Q: The target is a DUF3310 domain-containing protein from Bacillota: MKSDGMAVNQKHYQFAPVEPIEILQMYLDPKEFQGFLLGNVLKYLLRLGRKDEAEKEVDKAFQYLLWLRQAVNGENINPREK

The starting binder is an antibody Fv: VH: EVQLVQSGAEVKKPGESLKISCKGSGYNFDISVLGWVRQMPGKGLEWMGIIDVYASPARYSPSFQGQVTISADKSITTAYLQWSSLKASDTAMYYCARGDVGVSGNGFSLWGQGTLVTVSS VL: DIVMTQTPLSSPVTLGQPASISCRSSQSVDFQNKKTYLSWLQQRPGQPPRLLIYEASNRFSGVPDRFSGSGAGTDFTLKISRVEAEDVGVYYCMQSLDYPRTFGGGTKVEIK

Computed backbone of the complex, before any changes:
């Protein structure tokens, strides 16, 4: 099966579900993807103090900021890491 | 193992409609993001458009905007390319293709076998 | 649209000799000086295209090491160090930085 070396670089994710963030990374242009990440950081920060969910809002903003840093560094996002 | 399997060759007359398919199978059941590429007889490759099969609308090359419809049915992991009224100039080979998660930025690492569409009077 | 221009149109090559294919984009296909959205495809006669090189220089899984890609910005090169009979076909560069995705016009490699 895929003995021509094709499977070597793909084996790990072949057994994992595809997450929405991974789909967006493939579908959006890189500038659009960074905009999406930035927009979510800003969204969750602007919601802070307006809901009784402050810890969840901070956690979401932090996750998107970590992903934004990875994207700015030219890294692919893997939502299953950490 | 991951595959893109396209529907069989079509012979049509001008003015007829047509819907061809590209079905993904293998790893995790998702074709996720899939593009369509035209190759006219003896010519090069032309990117037609792309779709995210879950929620996002199709995005079209300006040359194909309004000329074809790209759609998907995520329940059966299938994408479609369709014409409401075929023209002789639609005679071509049509490929579906997708990129791999985590391998390359938006490259087409997986290709279907192609669907030959012949439109003649 | 980013226009991709390939040269030569045809590259007849003696078996076992090198081949070199050029691709130029109308604007940079690098993003933030971190990633290059340039790929090379091979289409053998009667077959669908297949990916050879992604991100300008990374060989895709299963691609022989006689294929190598180089370049940055707007100028890219695909090299075949020793052409074999199975390398006959048409080679395309493609940019995936912006929509619409665009291909070069193709370079036919053939044995003379």
């Amino acid at each position: 099966m895929k003995s021509d070396g094709m499977a070597v670089n793909q084996k790990h994710y072949q057994f994992a579900p595809v997450e929405p963030i991974e789909i967006l990374q493939m579908y959006l242009d890189p500038k659009e993807f960074q905009g999406f990440l930035l927009g979510n950081v800003l969204k969750y920060l602007l919601r802070l103090g307006r809901k009784d969910e402050a810890e969840k809002e901070v956690d979401k903003a932090f996750q998107y900021l970590l992903w934004l840093r990875q994207a700015v560094n030219g890294e692919n996002i893997n939502p299953r890491e950490k | 193992e991951v595959q893109l399997v396209q529907s069989g060759a079509e012979v049509k007359k001008p003015g007829e409609s047509l819907k061809i398919s590209c079905k993904g199978s293998g790893y995790n059941f998702d074709i996720s993001v899939l593009g369509w590429v035209r190759q006219m007889p003896g010519k090069g490759l032309e990117w037609m458009g792309i779709i995210d099969v879950y929620a996002s609308p199709a995005r079209y090359s300006p040359s194909f905007q309004g000329q074809v419809t790209i759609s998907a049915d995520k329940s059966i992991t299938t994408a479609y390319l369709q014409w409401s009224s075929l023209k002789a100039s639609d005679t071509a080979m049509y490929y579906c293709a997708r990129g791999d998660v985590g391998v390359s930025g938006n490259g087409f690492s997986l290709w279907g076998q192609g669907t030959l569409v012949t439109v003649s009077s | 649209d980013i226009v991709m221009t390939q040269t030569p149109l045809s590259s007849p090559v003696t078996l076992g000799q090198p081949a070199s294919i050029s691709c130029r984009s109308s604007q940079s296909v690098d993003f933030q000086n971190k990633k290059t959205y340039l790929s090379w495809l091979q289409q053998r006669p009667g077959q669908p295209p297949r990916l050879l090189i992604y991100e300008a220089s990374n060989r895709f899984s299963g691609v022989p090491d006689r294929f190598s890609g180089s370049g940055a910005g707007t100028d890219f090169t695909l090299k075949i160090s020793r052409v074999e009979a199975e390398d006959v076909g048409v080679y395309y560069c493609m940019q995936s930085l912006d929509y619409p995705r665009t291909f070069g016009g193709g370079t036919k490699v053939e044995i003379k």

Where do they meet?

A: The heavy chain covers helical target residues I23, M26 and Y27, while the light chain surrounds D29, P30 and K31 and reaches N73 to N76. Binder residues carry H: or L: for heavy or light, target residues have no prefix, and numbering is sequential along each chain. All structures and outcomes here are model predictions, untested by experiment. Each variant is built on and compared with the reference, the best design so far, and only an improvement is carried forward.

Q: How would H:G102S/L:Y37I change the interaction with the target?

A: It would greatly weaken predicted binding. In the reference, L:Y37 in CDR-L1 rests on P30, and H:G102 in CDR-H3 grazes N76. Losing a ring against proline may matter, but the variant has no reliable pose to confirm that.

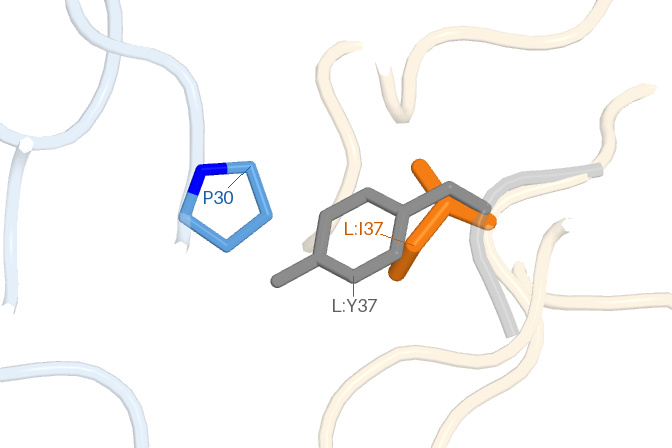
L:Y37I overlaid on the reference near P30, with the old side chain gray, the new orange and the target blue. Here and below, any dashes link polar atoms that lie close in one sampled model; the text follows the consensus of the predictions, so the two can differ.

Q: Does binding get worse or better with L:S61F/L:R101I?

A: Far worse, the model predicts. L:S61 in CDR-L2 has no stable contact, whereas L:R101 in CDR-L3 forms a salt bridge with D29. Isoleucine cannot pair with that acid, making it the likelier cause.

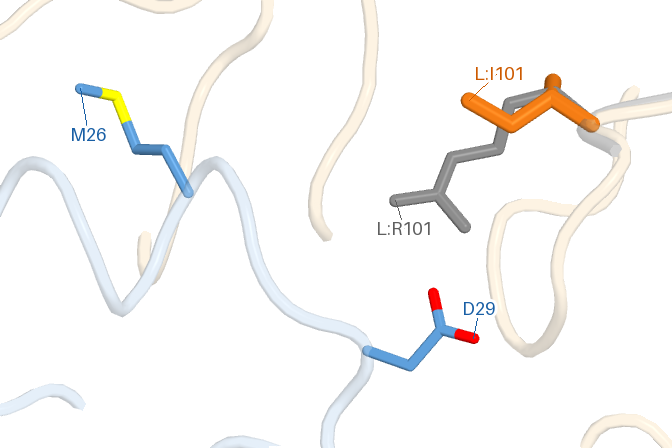
L:R101I overlaid near M26 and D29.

Q: Does H:D52R/L:K34N do anything to binding at all?

A: Yes, it sharply weakens modelled binding. H:D52 in CDR-H2 lies against I23, and L:K34 in CDR-L1 against N73. A long arginine may crowd the helix, while the shorter asparagine may lose reach.

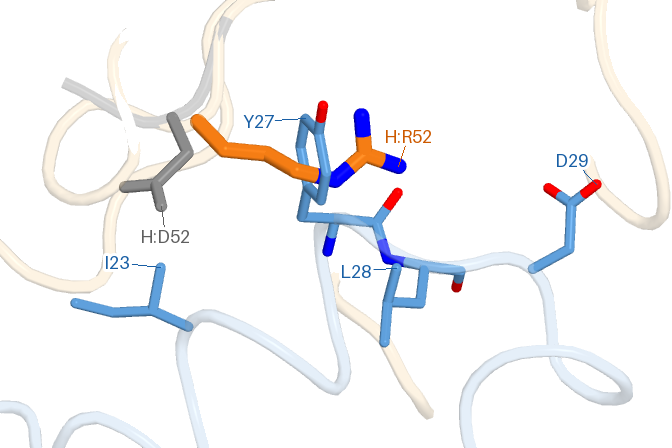
H:D52R overlaid near I23 and Y27.

Q: How would L:Y37D/L:D98F change the interaction?

A: It is expected to weaken it greatly. The swaps remove both the ring on P30 and the salt bridge from L:D98 in CDR-L3 to K31. Any relief of repulsion between L:D98 and D29 apparently cannot compensate.

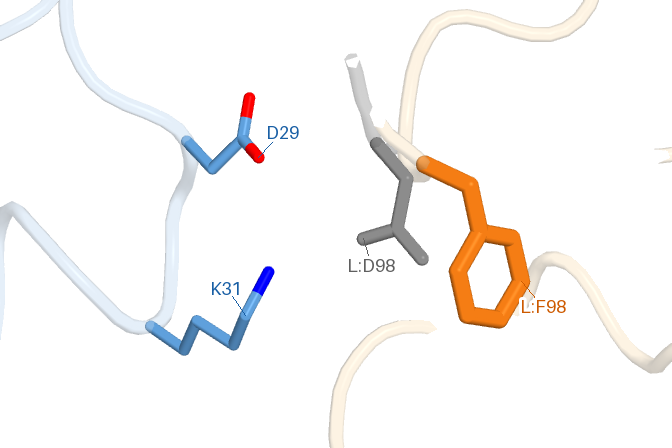
L:D98F overlaid near D29 and K31.

Q: Is binding worse or better with H:V33W/L:Y37N?

A: Much worse, by prediction. H:V33 in CDR-H1 fits against M26 and Y27, probably leaving too little room for tryptophan. The ring on P30 disappears as well, so either swap could be responsible.

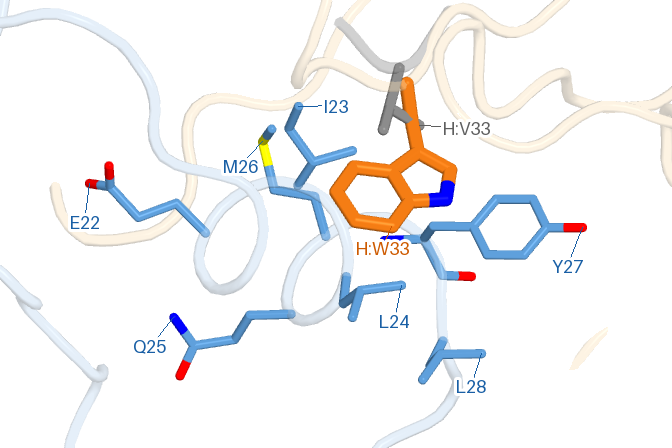
H:V33W overlaid near I23, M26 and Y27.

Q: Does H:R59V/L:K34L affect binding at all?

A: Yes, computed binding falls steeply. H:R59 in CDR-H2 lies along target Y27 and pairs with E32; valine has neither its length nor its charge. The swap beside N73 may also contribute.

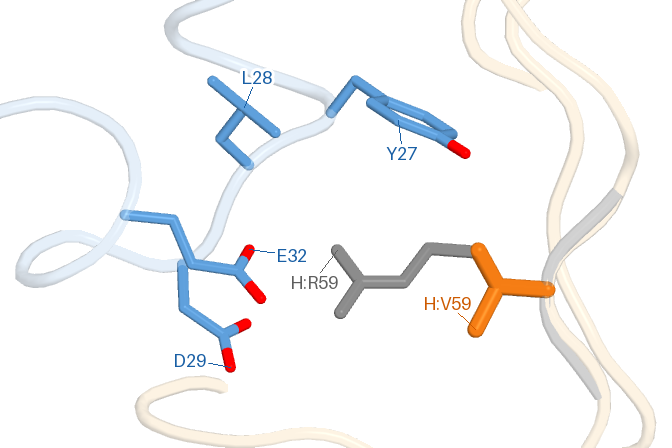
H:R59V overlaid near Y27 and E32.

Q: What would H:V33F/L:K34N do to the interaction?

A: It would weaken it in the model. Phenylalanine may be too bulky for valine's place against M26 and Y27. L:K34N again changes the residue touching N73, so the blame cannot be assigned.

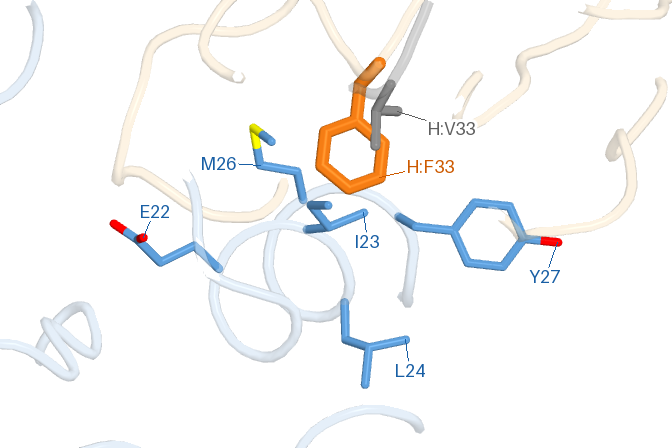
H:V33F overlaid near I23, M26 and Y27.

Q: Does binding get worse or better with L:F60L/L:R101Y?

A: Far worse, as computed. L:F60 in CDR-L2 makes no lasting contact, so suspicion falls on losing L:R101's salt bridge to D29, which uncharged tyrosine cannot replace.

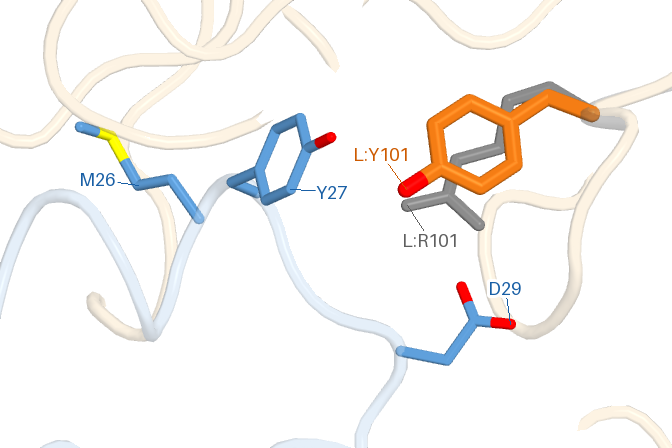
L:R101Y overlaid near M26, Y27 and D29.

Q: Does L:F31D/L:K34L do anything to binding?

A: Yes, it greatly weakens predicted binding. L:F31 in CDR-L1 spreads over P30, K31 and Q34, a surface that small, charged aspartate probably covers poorly. The lysine against N73 is lost too.

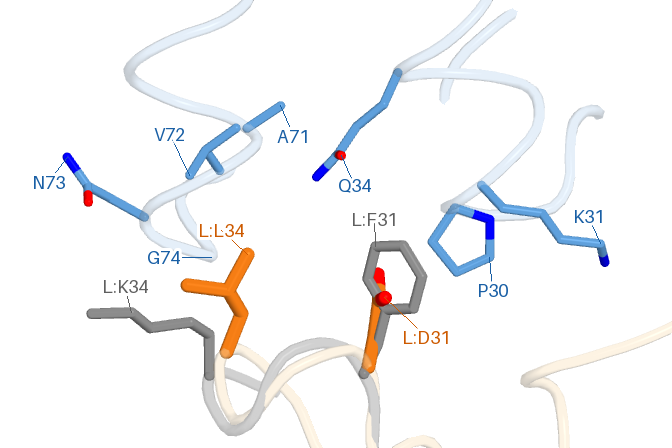
L:F31D/L:K34L overlaid near P30, K31, Q34 and N73.

Q: How would H:Y27I/L:F60L change the interaction?

A: The model expects little change. H:Y27 in CDR-H1 leans on Y13; with isoleucine that contact goes and the pose shifts, so it seems dispensable. Neither L:F60 nor L:L60 engages the target, and tolerance of this swap supports blaming L:R101Y earlier.

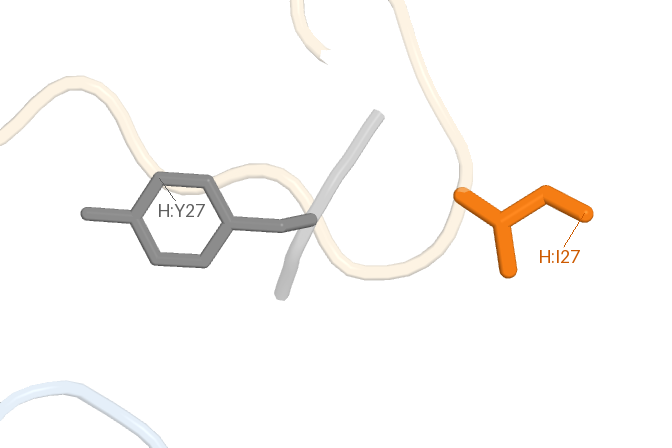
H:Y27I with the old binder overlaid on the new pose, and no target residue near enough to draw.

Q: Is binding worse or better with H:G99Y/L:L97H?

A: Much worse, according to the prediction. H:G99 in CDR-H3 only brushes M26, and there may be no space for a tyrosine. L:L97 in CDR-L3 gives P30 a nonpolar partner, a role the more polar histidine may fill badly.

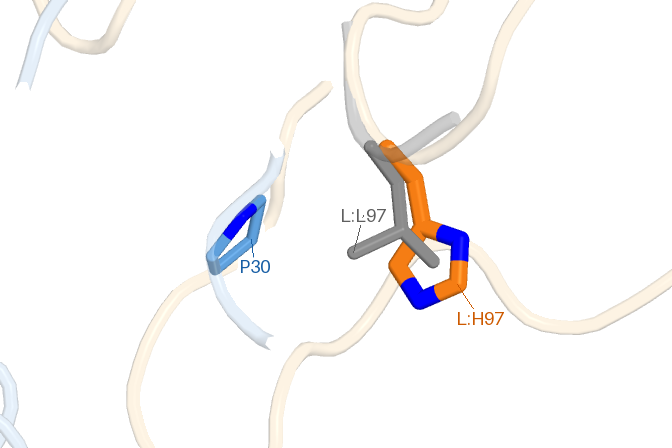
L:L97H overlaid near P30.

Q: Does H:Y27L/H:N28I affect binding at all?

A: Not really, it is predicted to be neutral. The pose shifts and leucine gives up the Y13 contact. Next door, H:N28 only skims Q14 and A16, whereas isoleucine settles against F15 and A16. Gain and loss may cancel, and the starting design remains the reference.

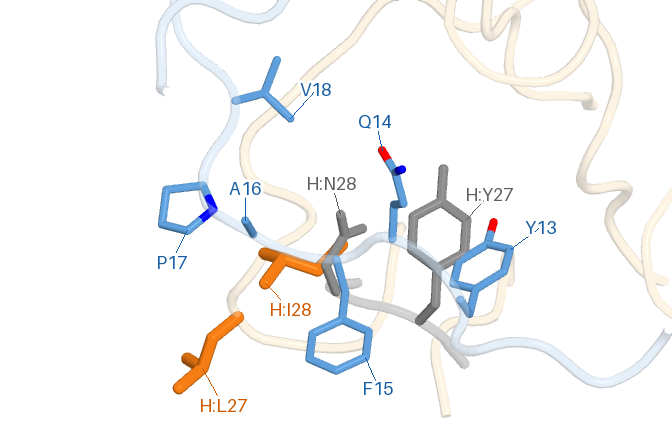
H:N28I/H:Y27L near Y13, Q14, F15 and A16.

Q: How would H:Y27K/H:G102R change the interaction?

A: It would strengthen predicted binding, and this variant becomes the reference. Where glycine hardly reaches N76, H:R102 hydrogen-bonds to the A16 backbone and lies along V18 and E22. That reach, bringing a positive charge beside an acid, probably outweighs its closeness to positive R80. H:K27 loses the Y13 contact, though neither swap is tested alone.

The pose also shifts: H:R59 gains a hydrogen bond to the backbone of target Y27, H:V101 trades V18 for Q25, and L:K35 loses its bond to the G74 backbone.

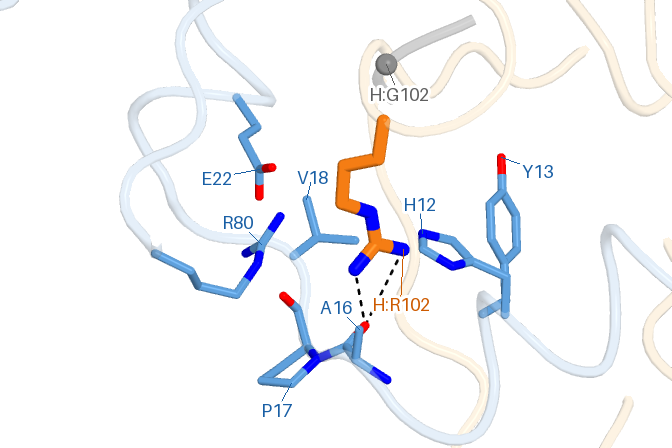
H:G102R beside A16, V18, E22 and R80.

Q: Does binding get worse or better with H:V53L/H:D100S?

A: Most likely neither, the model suggests, so the reference stands. H:V53 in CDR-H2 has no consistent contact, nor does leucine. H:D100 in CDR-H3 grazes V18 and M26, and serine just M26, so little seems at stake.

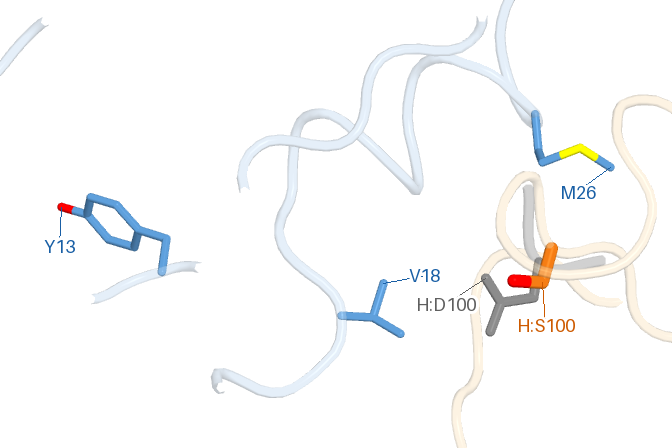
H:D100S near Y13, V18 and M26.

Q: Does H:V33Y/H:S109Y do anything to binding?

A: Yes, it severely weakens modelled binding. H:V33 now nestles among I23, M26 and Y27, while H:S109 in CDR-H3 has no regular partner. Every aromatic replacement for H:V33 accompanies a loss, which suggests crowding, although each comes with a second swap.

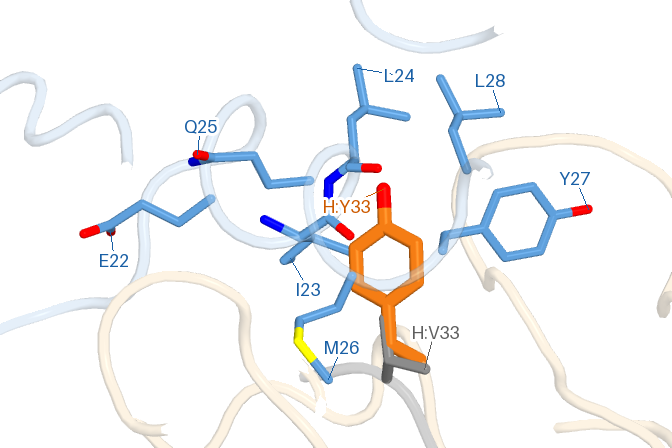
H:V33Y overlaid near I23, M26 and Y27.

Q: What would H:K27Y/L:Y99T do to the interaction?

A: It is predicted to strengthen it, and both swaps are kept. The restored H:Y27 rests on F15, where lysine had no partner. In CDR-L3, threonine gives up L:Y99's hydrogen bond to the backbone of target Y27, but keeps the backbone bond to D29 and adds another through its side chain. A short hydroxyl may suit this acid better than a large ring, and H:R59 also gains a salt bridge to D29. Either swap could contribute.

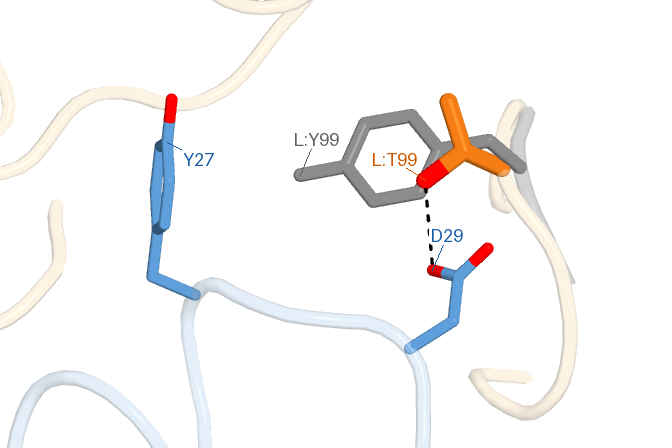
L:Y99T beside target Y27 and D29.

Q: Is binding worse or better with H:F29V/H:D52N?

A: Better, by prediction, making this the new reference. Neither H:F29 in CDR-H1 nor its replacement holds a target contact, and H:N52 touches I23 and Y27 just as aspartate does. H:S32 gains a contact with I23. A neutral amide may suit that nonpolar patch better than a charge, but the contacts do not clearly explain the gain.

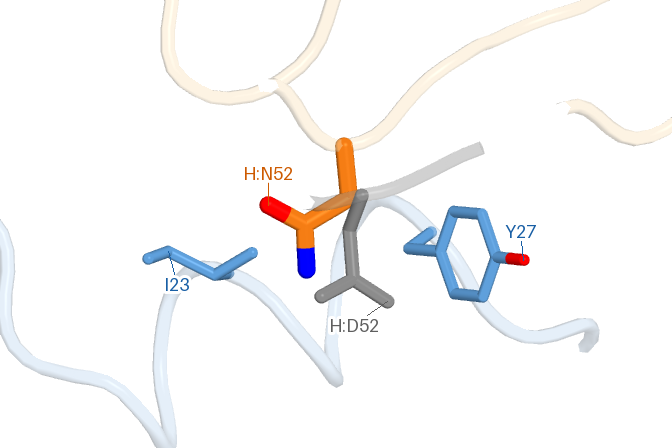
H:D52N beside I23 and Y27.

Q: Which design is best overall?

A: The one carrying H:F29V/H:D52N/H:G102R/L:Y99T: VH: EVQLVQSGAEVKKPGESLKISCKGSGYNVDISVLGWVRQMPGKGLEWMGIINVYASPARYSPSFQGQVTISADKSITTAYLQWSSLKASDTAMYYCARGDVRVSGNGFSLWGQGTLVTVSS VL: DIVMTQTPLSSPVTLGQPASISCRSSQSVDFQNKKTYLSWLQQRPGQPPRLLIYEASNRFSGVPDRFSGSGAGTDFTLKISRVEAEDVGVYYCMQSLDTPRTFGGGTKVEIK

Its predicted binding is far better than the starting design's, with moderate confidence in the modelled interface.

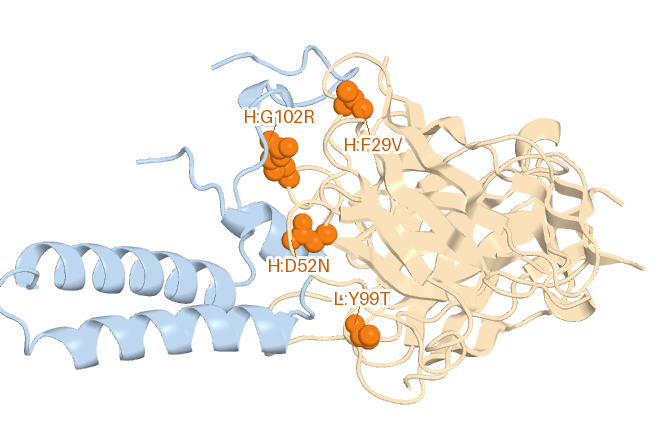
The final complex, with the target pale blue, the binder pale orange and side chains that differ from the start as orange spheres.

Q: What does this target want from a binder?

A: The predictions favor compact, uncharged side chains at H:V33 and H:N52 against the I23, M26 and Y27 patch, and aromatic or nonpolar cover for P30 from L:F31, L:Y37 and L:L97.

Around that core, they favor complementary charges and hydrogen bonds. In the final model, H:R102 pairs with E22 while reaching Y13, A16 and V18, H:R59 pairs with E32, L:D98 pairs with K31, and L:T99 bonds to D29. L:R101 also seems worth keeping, though it ends up bonded to the M26 backbone instead of D29.

They disfavor bulky replacements for H:V33 or H:D52, stripping the rings from P30, and removing those charged partners, while H:Y27 appears tolerant. Because the swaps come in pairs and the weakened variants lack dependable poses, these preferences remain inferences.